Engineer: The target is the type I-E CRISPR-associated protein Cse2/CasB, with this sequence: MGITKSSLEKNPESCQALLTWWRDLDNNRGDRADLRRCHNTVEVVFNPAYHKLWLSLNKLGFGNRDSVALIAGVLVHVKNNQSGESFAAQMASVKDGSNAQVSGLRFKRLLKIKDKEKLFSSIVRIVKLMNGNVNVCNLANSLYWWNDITRKEWAYSYYEKAPGTKS

The starting binder is a nanobody: QVQLQESGGGLVQAGGSLRLSCAASGSIFSVFSTDWDRQAPGKQRELVATIFWIGVADYADSVKGRFTISRDNAKNTVYLQMNSLKPEDTAVYYCNAEIEVSILKLTDYWGQGTQVTVSS

Predicted structure:
């Protein structure tokens, strides 16, 4: 059992650092535009905005460079921070009519991705499909800790929210 | 060690039905999900149906309403009931299960595939 794993989301300092960085992208539109054009984490790590984020998170104990690069490259596509539900639950939320924003089959395809590099493009597409309305800190924590525990937690959250089963 | 065995494929006329089985054997802690994929000659493999441990299922649009995925936990077997079959359903069907082999670790297992041929 042991020690609770460190959470970017539940740690108020790291969630605030993420939100401050994300909001500050509006004050440096050149860096934001360049970041939005990145296709992979290798391109992300050359952006000054990435280094600023990494410095902030590293001093809080979240220093994995590849994970932070993934976070930076994805979060630049977020338009609005929507707290109150996990990112997985947001994917299952009804957009129009009776269907989840992200279909169950598309969600399953996302869950099959274990490689963070392949995850990059898929998550960016999902964020865009959701019109940039995502829980910033929850998404970032999931990307930092992209492992089997996170994937199981996502499945629980998605299917607790998804339009229900009939009898 | 875990092994998956598909069965139930064959030749059927359009409009007919088949039931595919994916039987899991070996030491299984829990099954997170089971999928059926299919691959027609010259085409990419596509996800056809999935069922999670909680019993919730999802389907590709092309088979919705015609195919039903189900599971029998007592037999460690997942079924794909395929009704109203069309020539376009002709493919090799693969079972893929993601199984919890130890706490915090999910491992993918694949069957060898079973041929389904639908004649017009």
């Amino acid at each position: 059992m042991g020690i609770t794993k460190s959470s970017l989301e539940k740690n108020p300092e790291s969630c605030q650092a993420l939100l401050t960085w994300w909001r500050d992208l509006d004050n440096n539109r050149g860096d934001r535009a360049d970041l939005r054009r990145c296709h992979n984490t290798v391109e992300v790590v050359f952006n000054p905005a990435y280094h600023k984020l990494w410095l902030s998170l590293n001093k809080l104990g979240f220093g994995n460079r590849d994970s932070v690069a993934l976070i930076a490259g994805v979060l630049v596509h977020v338009k609005n921070n929507q707290s109150g539900e996990s990112f997985a639950a947001q994917m299952a939320s009804v957009k129009d009519g009776s269907n989840a924003q992200v279909s169950g089959l598309r969600f399953k395809r996302l869950l099959k991705i274990k490689d963070k590099e392949k995850l990059f493009s898929s998550i960016v597409r999902i964020v865009k499909l959701m019109n940039g309305n995502v829980n910033v800190c929850n998404l970032a924590n999931s990307l930092y800790w992209w492992n089997d525990i996170t994937r199981k937690e996502w499945a629980y959250s998605y299917y607790e929210k998804a339009p229900g089963t009939k009898s | 060690q875990v092994q998956l065995q598909e069965s139930g494929g064959g030749l059927v006329q359009a409009g007919g039905s088949l039931r595919l089985s994916c039987a899991a054997s070996g030491s299984i802690f829990s099954v997170f999900s089971t999928d059926w994929d299919r691959q027609a000659p010259g085409k990419q493999r596509e996800l056809v149906a999935t069922i999670f441990w909680i019993g919730v299922a999802d389907y590709a649009d092309s088979v919705k309403g015609r195919f039903t995925i189900s599971r029998d936990n007592a037999k460690n077997t997942v079924y794909l009931q395929m009704n109203s079959l069309k020539p376009e359903d002709t493919a090799v069907y693969y079972c893929n299960a993601e199984i919890e082999v130890s706490i915090l670790k999910l491992t993918d297992y694949w069957g060898q595939g079973t041929q389904v041929t639908v004649s017009s």

How does it sit?

Analyst: Structures and outcomes here are all computed, not measured. Numbering runs sequentially along each chain rather than by an antibody scheme. The nanobody lies on a mostly helical, positively charged surface. Its Asp35 forms salt bridges with target Lys108 and Lys112, while the CDR3 acids Glu98, Glu100 and Asp108 pair with target Lys114, Arg151 and Lys152. Phe32 and the hydrophobic CDR2 residues cover the target's Leu111, Ala155, Tyr156 and Tyr159.

Engineer: One candidate combines Val56 to Ile with Leu106 to Asp. Val56 rests on target Tyr159. Leu106 lies against target Asp148 and Lys152, with a backbone hydrogen bond to Asp148. What happens?

Analyst: The pair is predicted to weaken binding. Ile56 still meets Tyr159. Asp106 bonds to target Lys114 and Arg151 but sits near the like-charged Asp148, and binder Asp108 loses its salt bridge to Lys114. Crowded negative charge may be the cost, though the mutations aren't separated.

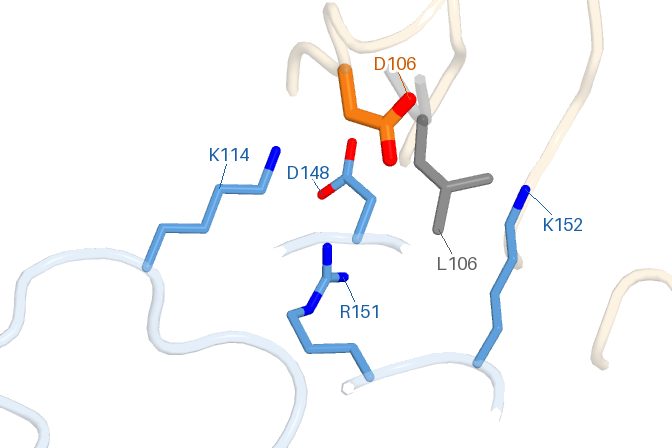
Leu106 to Asp near target Lys114, Asp148, Arg151 and Lys152, with the old side chain gray, the new one orange and target residues blue. Throughout, dashed lines are the polar contacts of just the one model drawn; the text follows the consensus of the predictions, so the two can differ.

Engineer: What about Leu104 to Thr with Leu106 to Met? In CDR3, Leu104 touches target Ile149, and Leu106 has the contacts just described.

Analyst: Together they are predicted to strengthen binding, and this becomes the baseline. Thr104 touches target Ile3 as well as Ile149, and Met106 keeps leucine's contacts. Binder Ile103 gains a backbone hydrogen bond to target Lys152, although Asn96 loses its bond to target Lys112. The loop may settle better with a smaller residue at 104 and a more flexible one at 106.

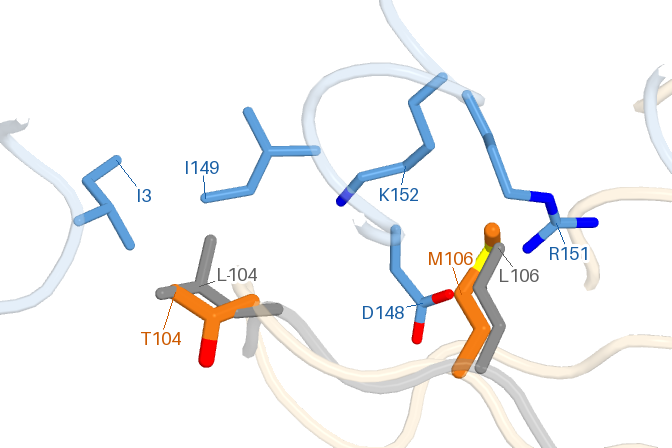
Leu104 to Thr and Leu106 to Met beside target Ile3, Asp148, Ile149 and Lys152.

Engineer: Take Phe32 to Leu with Val56 to Ile. Phe32, in CDR1, lies against target Lys152 and Ala155, and Val56 now touches target Tyr159 and Thr165.

Analyst: This is predicted to weaken binding sharply, and the model can't place the nanobody reliably. Leucine may cover less of the helix than a flat ring does, but Ile56 could contribute too.

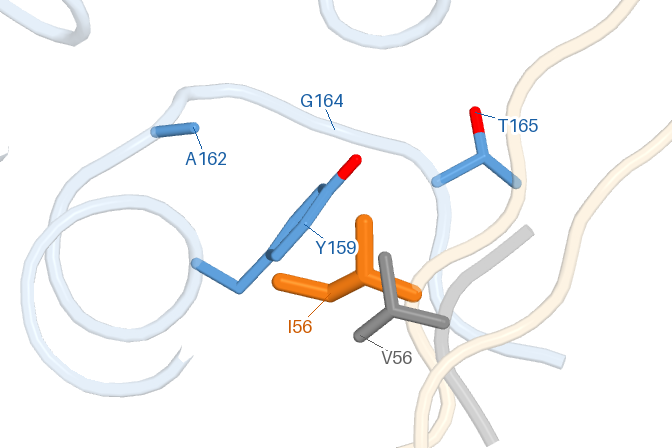
Val56 to Ile near target Tyr159 and Thr165.

Engineer: And Tyr59 to Leu with Asn96 to Lys? Tyr59 only grazes target Leu105, and Asn96 grazes target Lys112.

Analyst: They are predicted to weaken binding greatly, leaving no dependable pose. Lys96 would bring positive charge toward Lys112, so repulsion is plausible. Tyr59 might also support the nanobody's own structure.

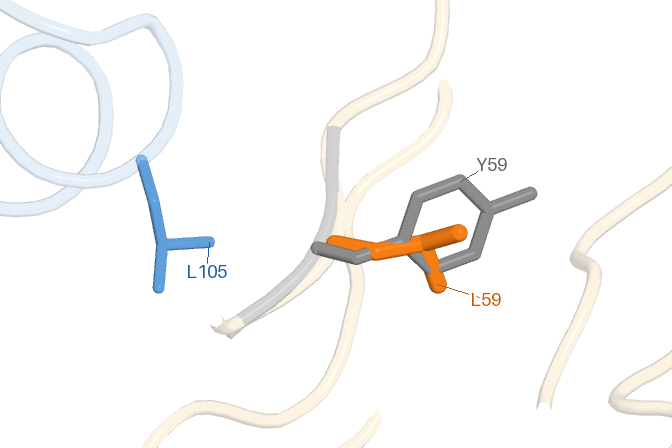
Tyr59 to Leu, laid onto the baseline's pose, near target Leu105.

Engineer: Suppose Val56 to Ile comes with Thr104 to Tyr. Val56 contacts target Tyr159 and Thr165, and Thr104 contacts target Ile3 and Ile149.

Analyst: That combination is predicted to weaken binding. Ile56 keeps the same partners, but Tyr104 meets only Ile149, and binder Ile103 loses its backbone bond to target Lys152. The bulky ring may shift the loop, though Ile56 is common to several losing candidates and can't be cleared.

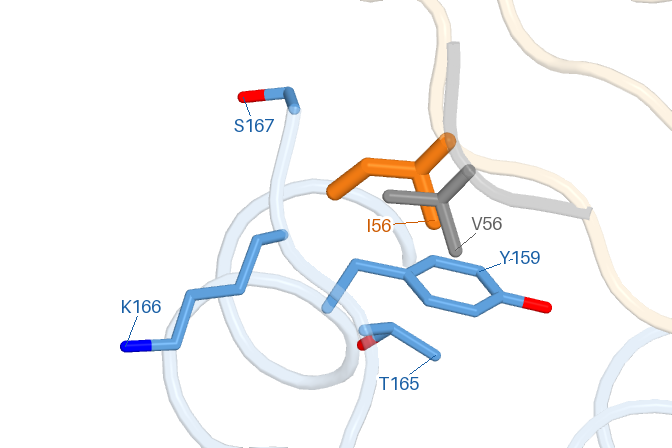
Val56 to Ile with target Tyr159, Thr165, Lys166 and Ser167.

Engineer: How about Thr50 to Glu with Thr104 to Pro? Thr50, in CDR2, sits against target Lys108, and Thr104 against target Ile3 and Ile149.

Analyst: The mutations are predicted to weaken binding severely, and the placement becomes uncertain. Glutamate complements lysine in charge, but it may be too long for a spot close to binder Asp35. Proline could also distort CDR3.

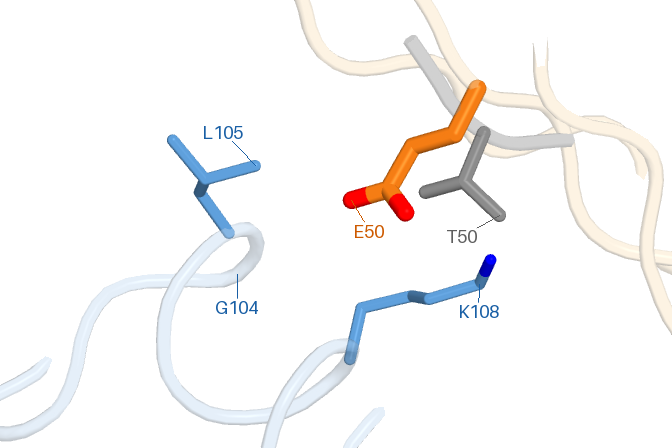
Thr50 to Glu near target Gly104, Leu105 and Lys108.

Engineer: Another candidate has Thr50 to Pro and Tyr59 to Asn. Thr50 touches target Lys108, while Tyr59 just brushes target Leu105.

Analyst: It is predicted to weaken binding by a wide margin, with no trustworthy pose. Proline lacks a backbone NH and may disrupt the strand leading into the CDR2 loop. Losing the tyrosine ring could matter as well.

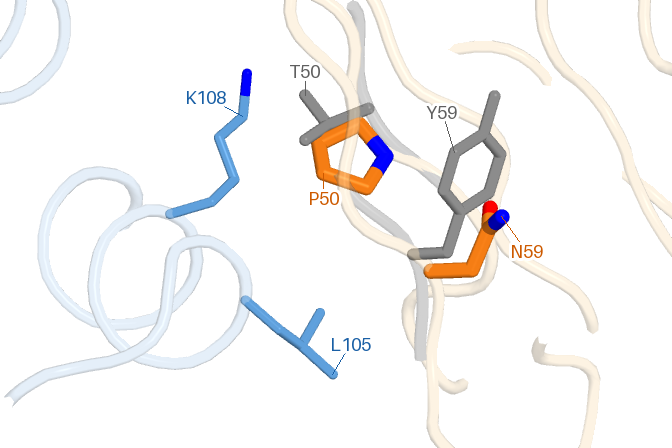
Thr50 to Pro and Tyr59 to Asn beside target Leu105 and Lys108.

Engineer: What do Phe52 to Ile and Met106 to Arg do? Phe52 nestles among target Lys108, Leu111 and Tyr159. Met106 lies along target Asp148 and Lys152, its backbone bonded to Asp148.

Analyst: They are predicted to weaken binding substantially, and no convincing complex emerges. Isoleucine probably can't fill the ring's space. Arginine might pair with Asp148, but it would also face the target's positive Lys114, Arg151 and Lys152.

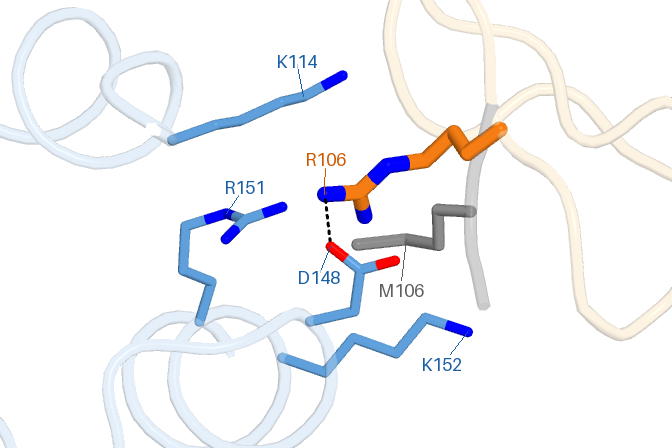
Met106 to Arg among target Lys114, Asp148, Arg151 and Lys152.

Engineer: Consider Phe32 to Asn with Glu100 to Gly. Phe32 covers target Lys152 and Ala155, and Glu100 forms a salt bridge with that lysine.

Analyst: This pair is predicted to weaken binding heavily, leaving the pose unresolved. It removes both hydrophobic cover and a countercharge from Lys152, and either loss could be responsible.

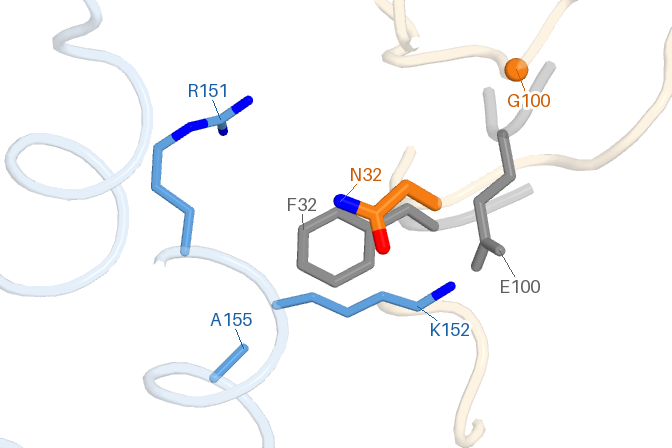
Phe32 to Asn and Glu100 to Gly near target Arg151, Lys152 and Ala155.

Engineer: And Ser102 to Gly with Lys105 to Ser? These CDR3 residues lightly touch target Lys152 and Asp148, respectively.

Analyst: Binding is predicted to stay about the same, so the baseline stands. Gly102 makes no lasting contact, and Ser105 still skims Asp148. These side chains seem peripheral to the interface.

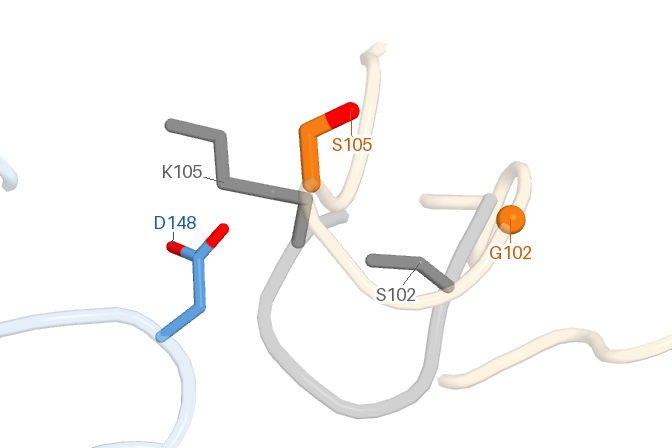
Ser102 to Gly and Lys105 to Ser near target Asp148.

Engineer: What of Glu98 to Asp with Thr104 to Met? Glu98 bridges target Lys114 and Arg151, close to the like-charged Asp148. Thr104 touches target Ile3 and Ile149.

Analyst: They are predicted to weaken binding markedly. Asp98 keeps the salt bridges and binder Asn96 regains its bond to target Lys112, but Met104 misses Ile3. Binder Ile103 and Met106 lose contact with target Lys152, and Asp108 loses target Lys114. The shorter acid or the longer residue at 104 may pull CDR3 out of position.

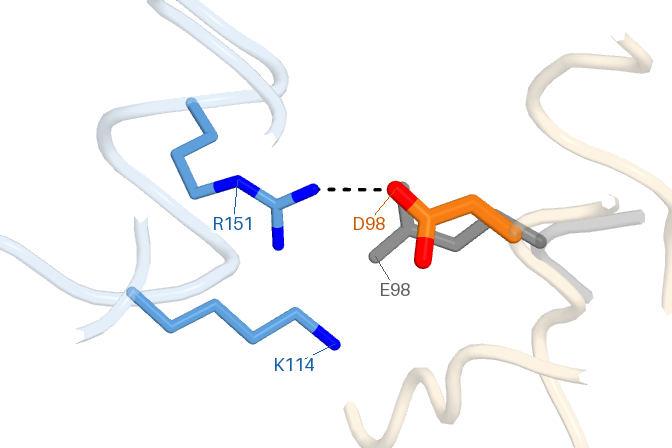
Glu98 to Asp beside target Lys114 and Arg151.

Engineer: Now take Ile54 to Phe alone. In the baseline, this CDR2 residue makes only slight contact with target Tyr159.

Analyst: The mutation is predicted to strengthen binding and is carried forward. Phe54 lies against target Ala155, Tyr156 and Tyr159. Binder Thr50 gains a hydrogen bond to target Lys108, and Trp53 bonds to Tyr156 and reaches target Lys152. Some contacts go, including binder Phe32's with Ala155, Asp37's with target Lys112 and Ile103's with Lys152. The ring probably covers a hydrophobic patch that isoleucine hardly reaches.

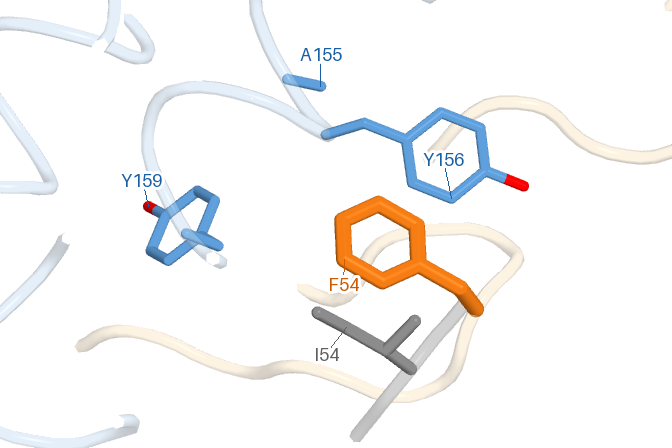
Ile54 to Phe with target Ala155, Tyr156 and Tyr159.

Engineer: What about Phe32 to Met with Phe52 to Leu? Phe32 now lies on target Arg151 and Lys152, and Phe52 on target Lys108, Leu111, Ala155 and Tyr159.

Analyst: This candidate is predicted to weaken binding considerably. Met32 keeps the same partners, but Leu52 holds only Tyr159. The hydrogen bonds from binder Thr50 to Lys108 and Asp58 to Tyr159 disappear. That suggests an underfilled space at 52, without excluding a cost at 32.

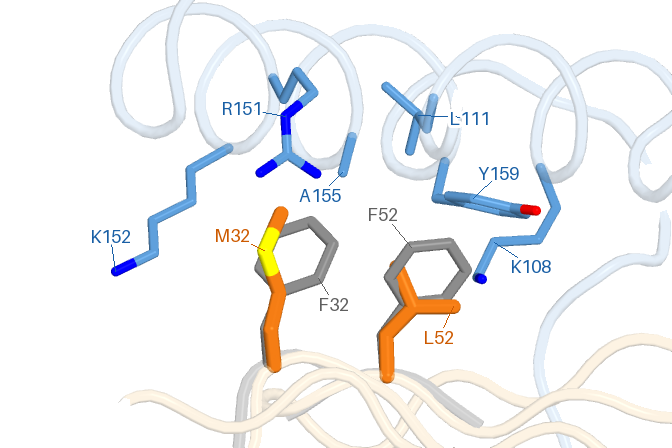
Phe32 to Met and Phe52 to Leu among target Lys108, Leu111, Arg151, Lys152, Ala155 and Tyr159.

Engineer: Suppose we have Thr50 to Lys and Asp58 to Asn. Thr50 hydrogen-bonds to target Lys108. Asp58 touches target Gly104 and hydrogen-bonds to target Tyr159.

Analyst: These are predicted to weaken binding drastically, and the model finds no settled arrangement. Lys50 would put a long, positive side chain beside Lys108, while Asn58 removes a negative charge nearby. Neither seems suited to this basic surface.

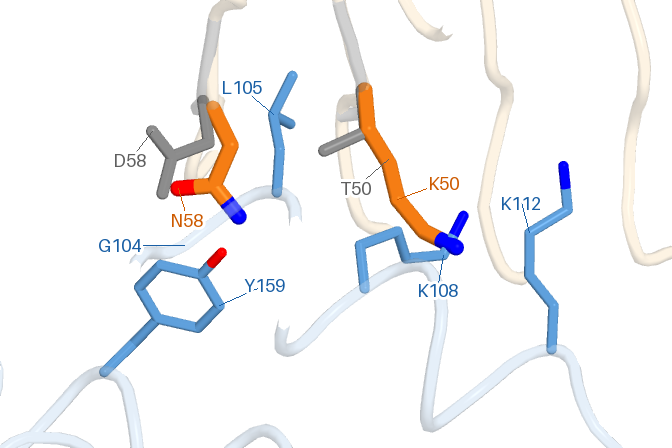
Thr50 to Lys and Asp58 to Asn, laid onto the baseline's pose, near target Gly104, Lys108 and Tyr159.

Engineer: How do Phe32 to Ser and Asp35 to Asn fare? Phe32 rests against target Arg151 and Lys152, and Asp35 pairs with target Lys108 and Lys112.

Analyst: They are predicted to weaken binding a great deal, with the pose left in doubt. Serine offers little packing surface, and asparagine has aspartate's shape without its charge, so CDR1 probably loses both kinds of grip.

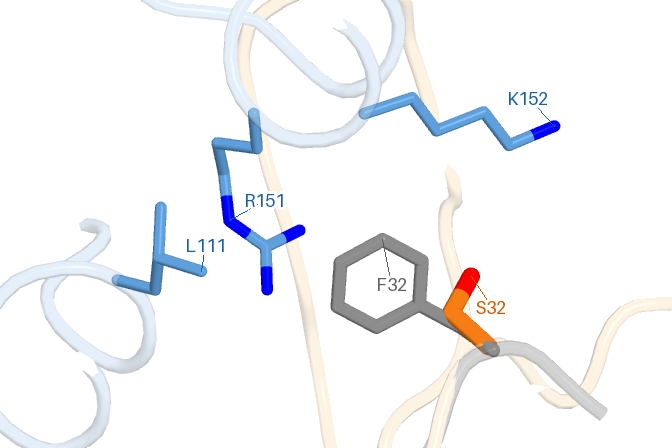
Phe32 to Ser, laid onto the baseline's pose, near target Leu111, Arg151 and Lys152.

Engineer: And Met106 to Leu by itself, restoring the starting residue? Met106 currently lies against target Asp148.

Analyst: The reversal is predicted to weaken binding. Leu106 still touches Asp148, adds a backbone bond to it and reaches target Lys152, while binder Trp53 loses that lysine. The contacts don't explain the result, but this comparison isolates a preference for methionine over leucine.

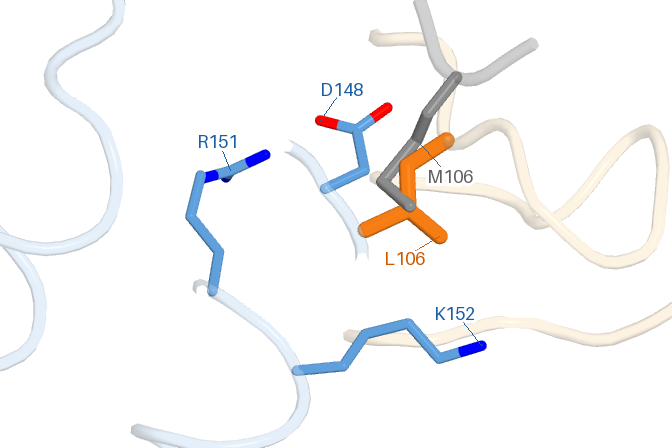
Met106 to Leu beside target Asp148, Arg151 and Lys152.

Engineer: What happens with Asp35 to Gly and Phe52 to Tyr? Asp35 bridges target Lys108 and Lys112, and Phe52 sits among target Lys108, Leu111, Ala155 and Tyr159.

Analyst: The pair is predicted to weaken binding steeply, and no reliable pose results. Glycine gives up the salt bridges, and tyrosine's hydroxyl may not fit the hydrophobic space. Either could account for it.

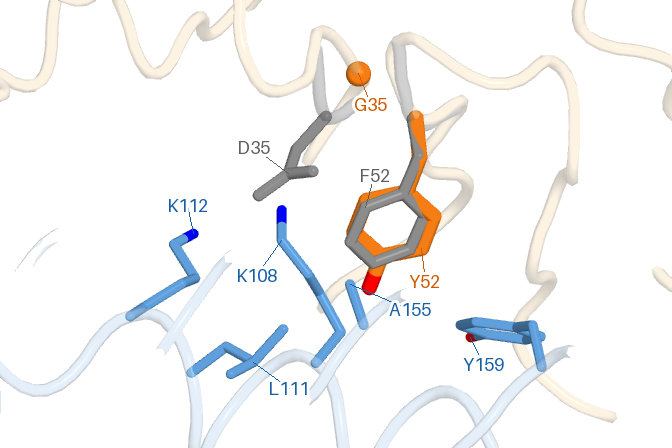
Asp35 to Gly and Phe52 to Tyr, laid onto the baseline's pose, near target Lys108, Leu111, Lys112, Ala155 and Tyr159.

Engineer: Consider Trp53 to Ser with Thr107 to Arg. Trp53 lies against target Lys152, Ala155 and Tyr156, and hydrogen-bonds to Tyr156. Thr107 has no persistent contact with the target.

Analyst: This is predicted to strengthen binding, making it the baseline. Ser53 only brushes Tyr156, and Arg107 also stays clear of the target. Binder Asp37 regains its salt bridge to target Lys112 and Ile103 its backbone bond to Lys152, while Asn96 loses a bond to Lys112. Removing bulk beside Phe54 may let the nanobody sit better, but the direct contacts don't explain the gain, and neither mutation can take sole credit.

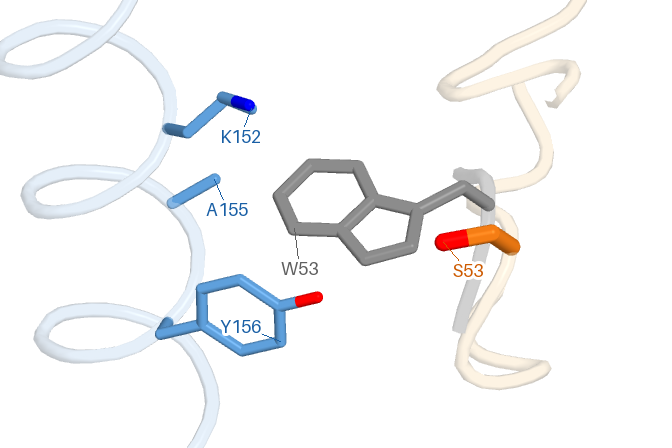
Trp53 to Ser near target Lys152, Ala155 and Tyr156.

Engineer: Which design comes out best overall?

Analyst: That one. It carries Trp53 to Ser, Ile54 to Phe, Leu104 to Thr, Leu106 to Met and Thr107 to Arg. Its modeled interface is confident, and it is predicted to bind far more strongly than the start. Its sequence is: QVQLQESGGGLVQAGGSLRLSCAASGSIFSVFSTDWDRQAPGKQRELVATIFSFGVADYADSVKGRFTISRDNAKNTVYLQMNSLKPEDTAVYYCNAEIEVSITKMRDYWGQGTQVTVSS

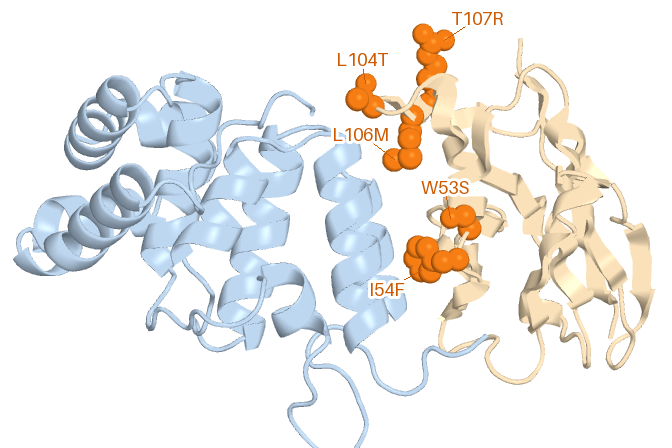
The final complex, with the target pale blue, the binder pale orange and side chains that differ from the start as orange spheres.

Engineer: So what does this target want from a binder?

Analyst: The predictions favor aromatic packing flanked by acids. Binder Phe52 and Phe54 cover the patch formed by target Leu111, Ala155, Tyr156 and Tyr159, while Phe32 lies along target Lys152. Binder Asp35 and Asp37 meet the target's Lys108 and Lys112 region, and Glu98, Glu100 and Asp108 meet its Lys114, Arg151 and Lys152 cluster. Thr50 and Asp58 add hydrogen bonds to target Lys108 and Tyr159.

They also favor a small threonine at binder position 104 and a flexible, uncharged methionine at 106. Positions 102 and 105 appear tolerant, and 53 can do without a large ring when Phe54 and Arg107 are present.

They argue against replacing Phe32, Phe52 or Thr50, removing interface acids, adding positive charge that faces the target's lysines, or placing another acid beside target Asp148. Those cautions come from paired mutations, so they are less certain than the predicted preferences for Phe54 and Met106, which each rest on a single change.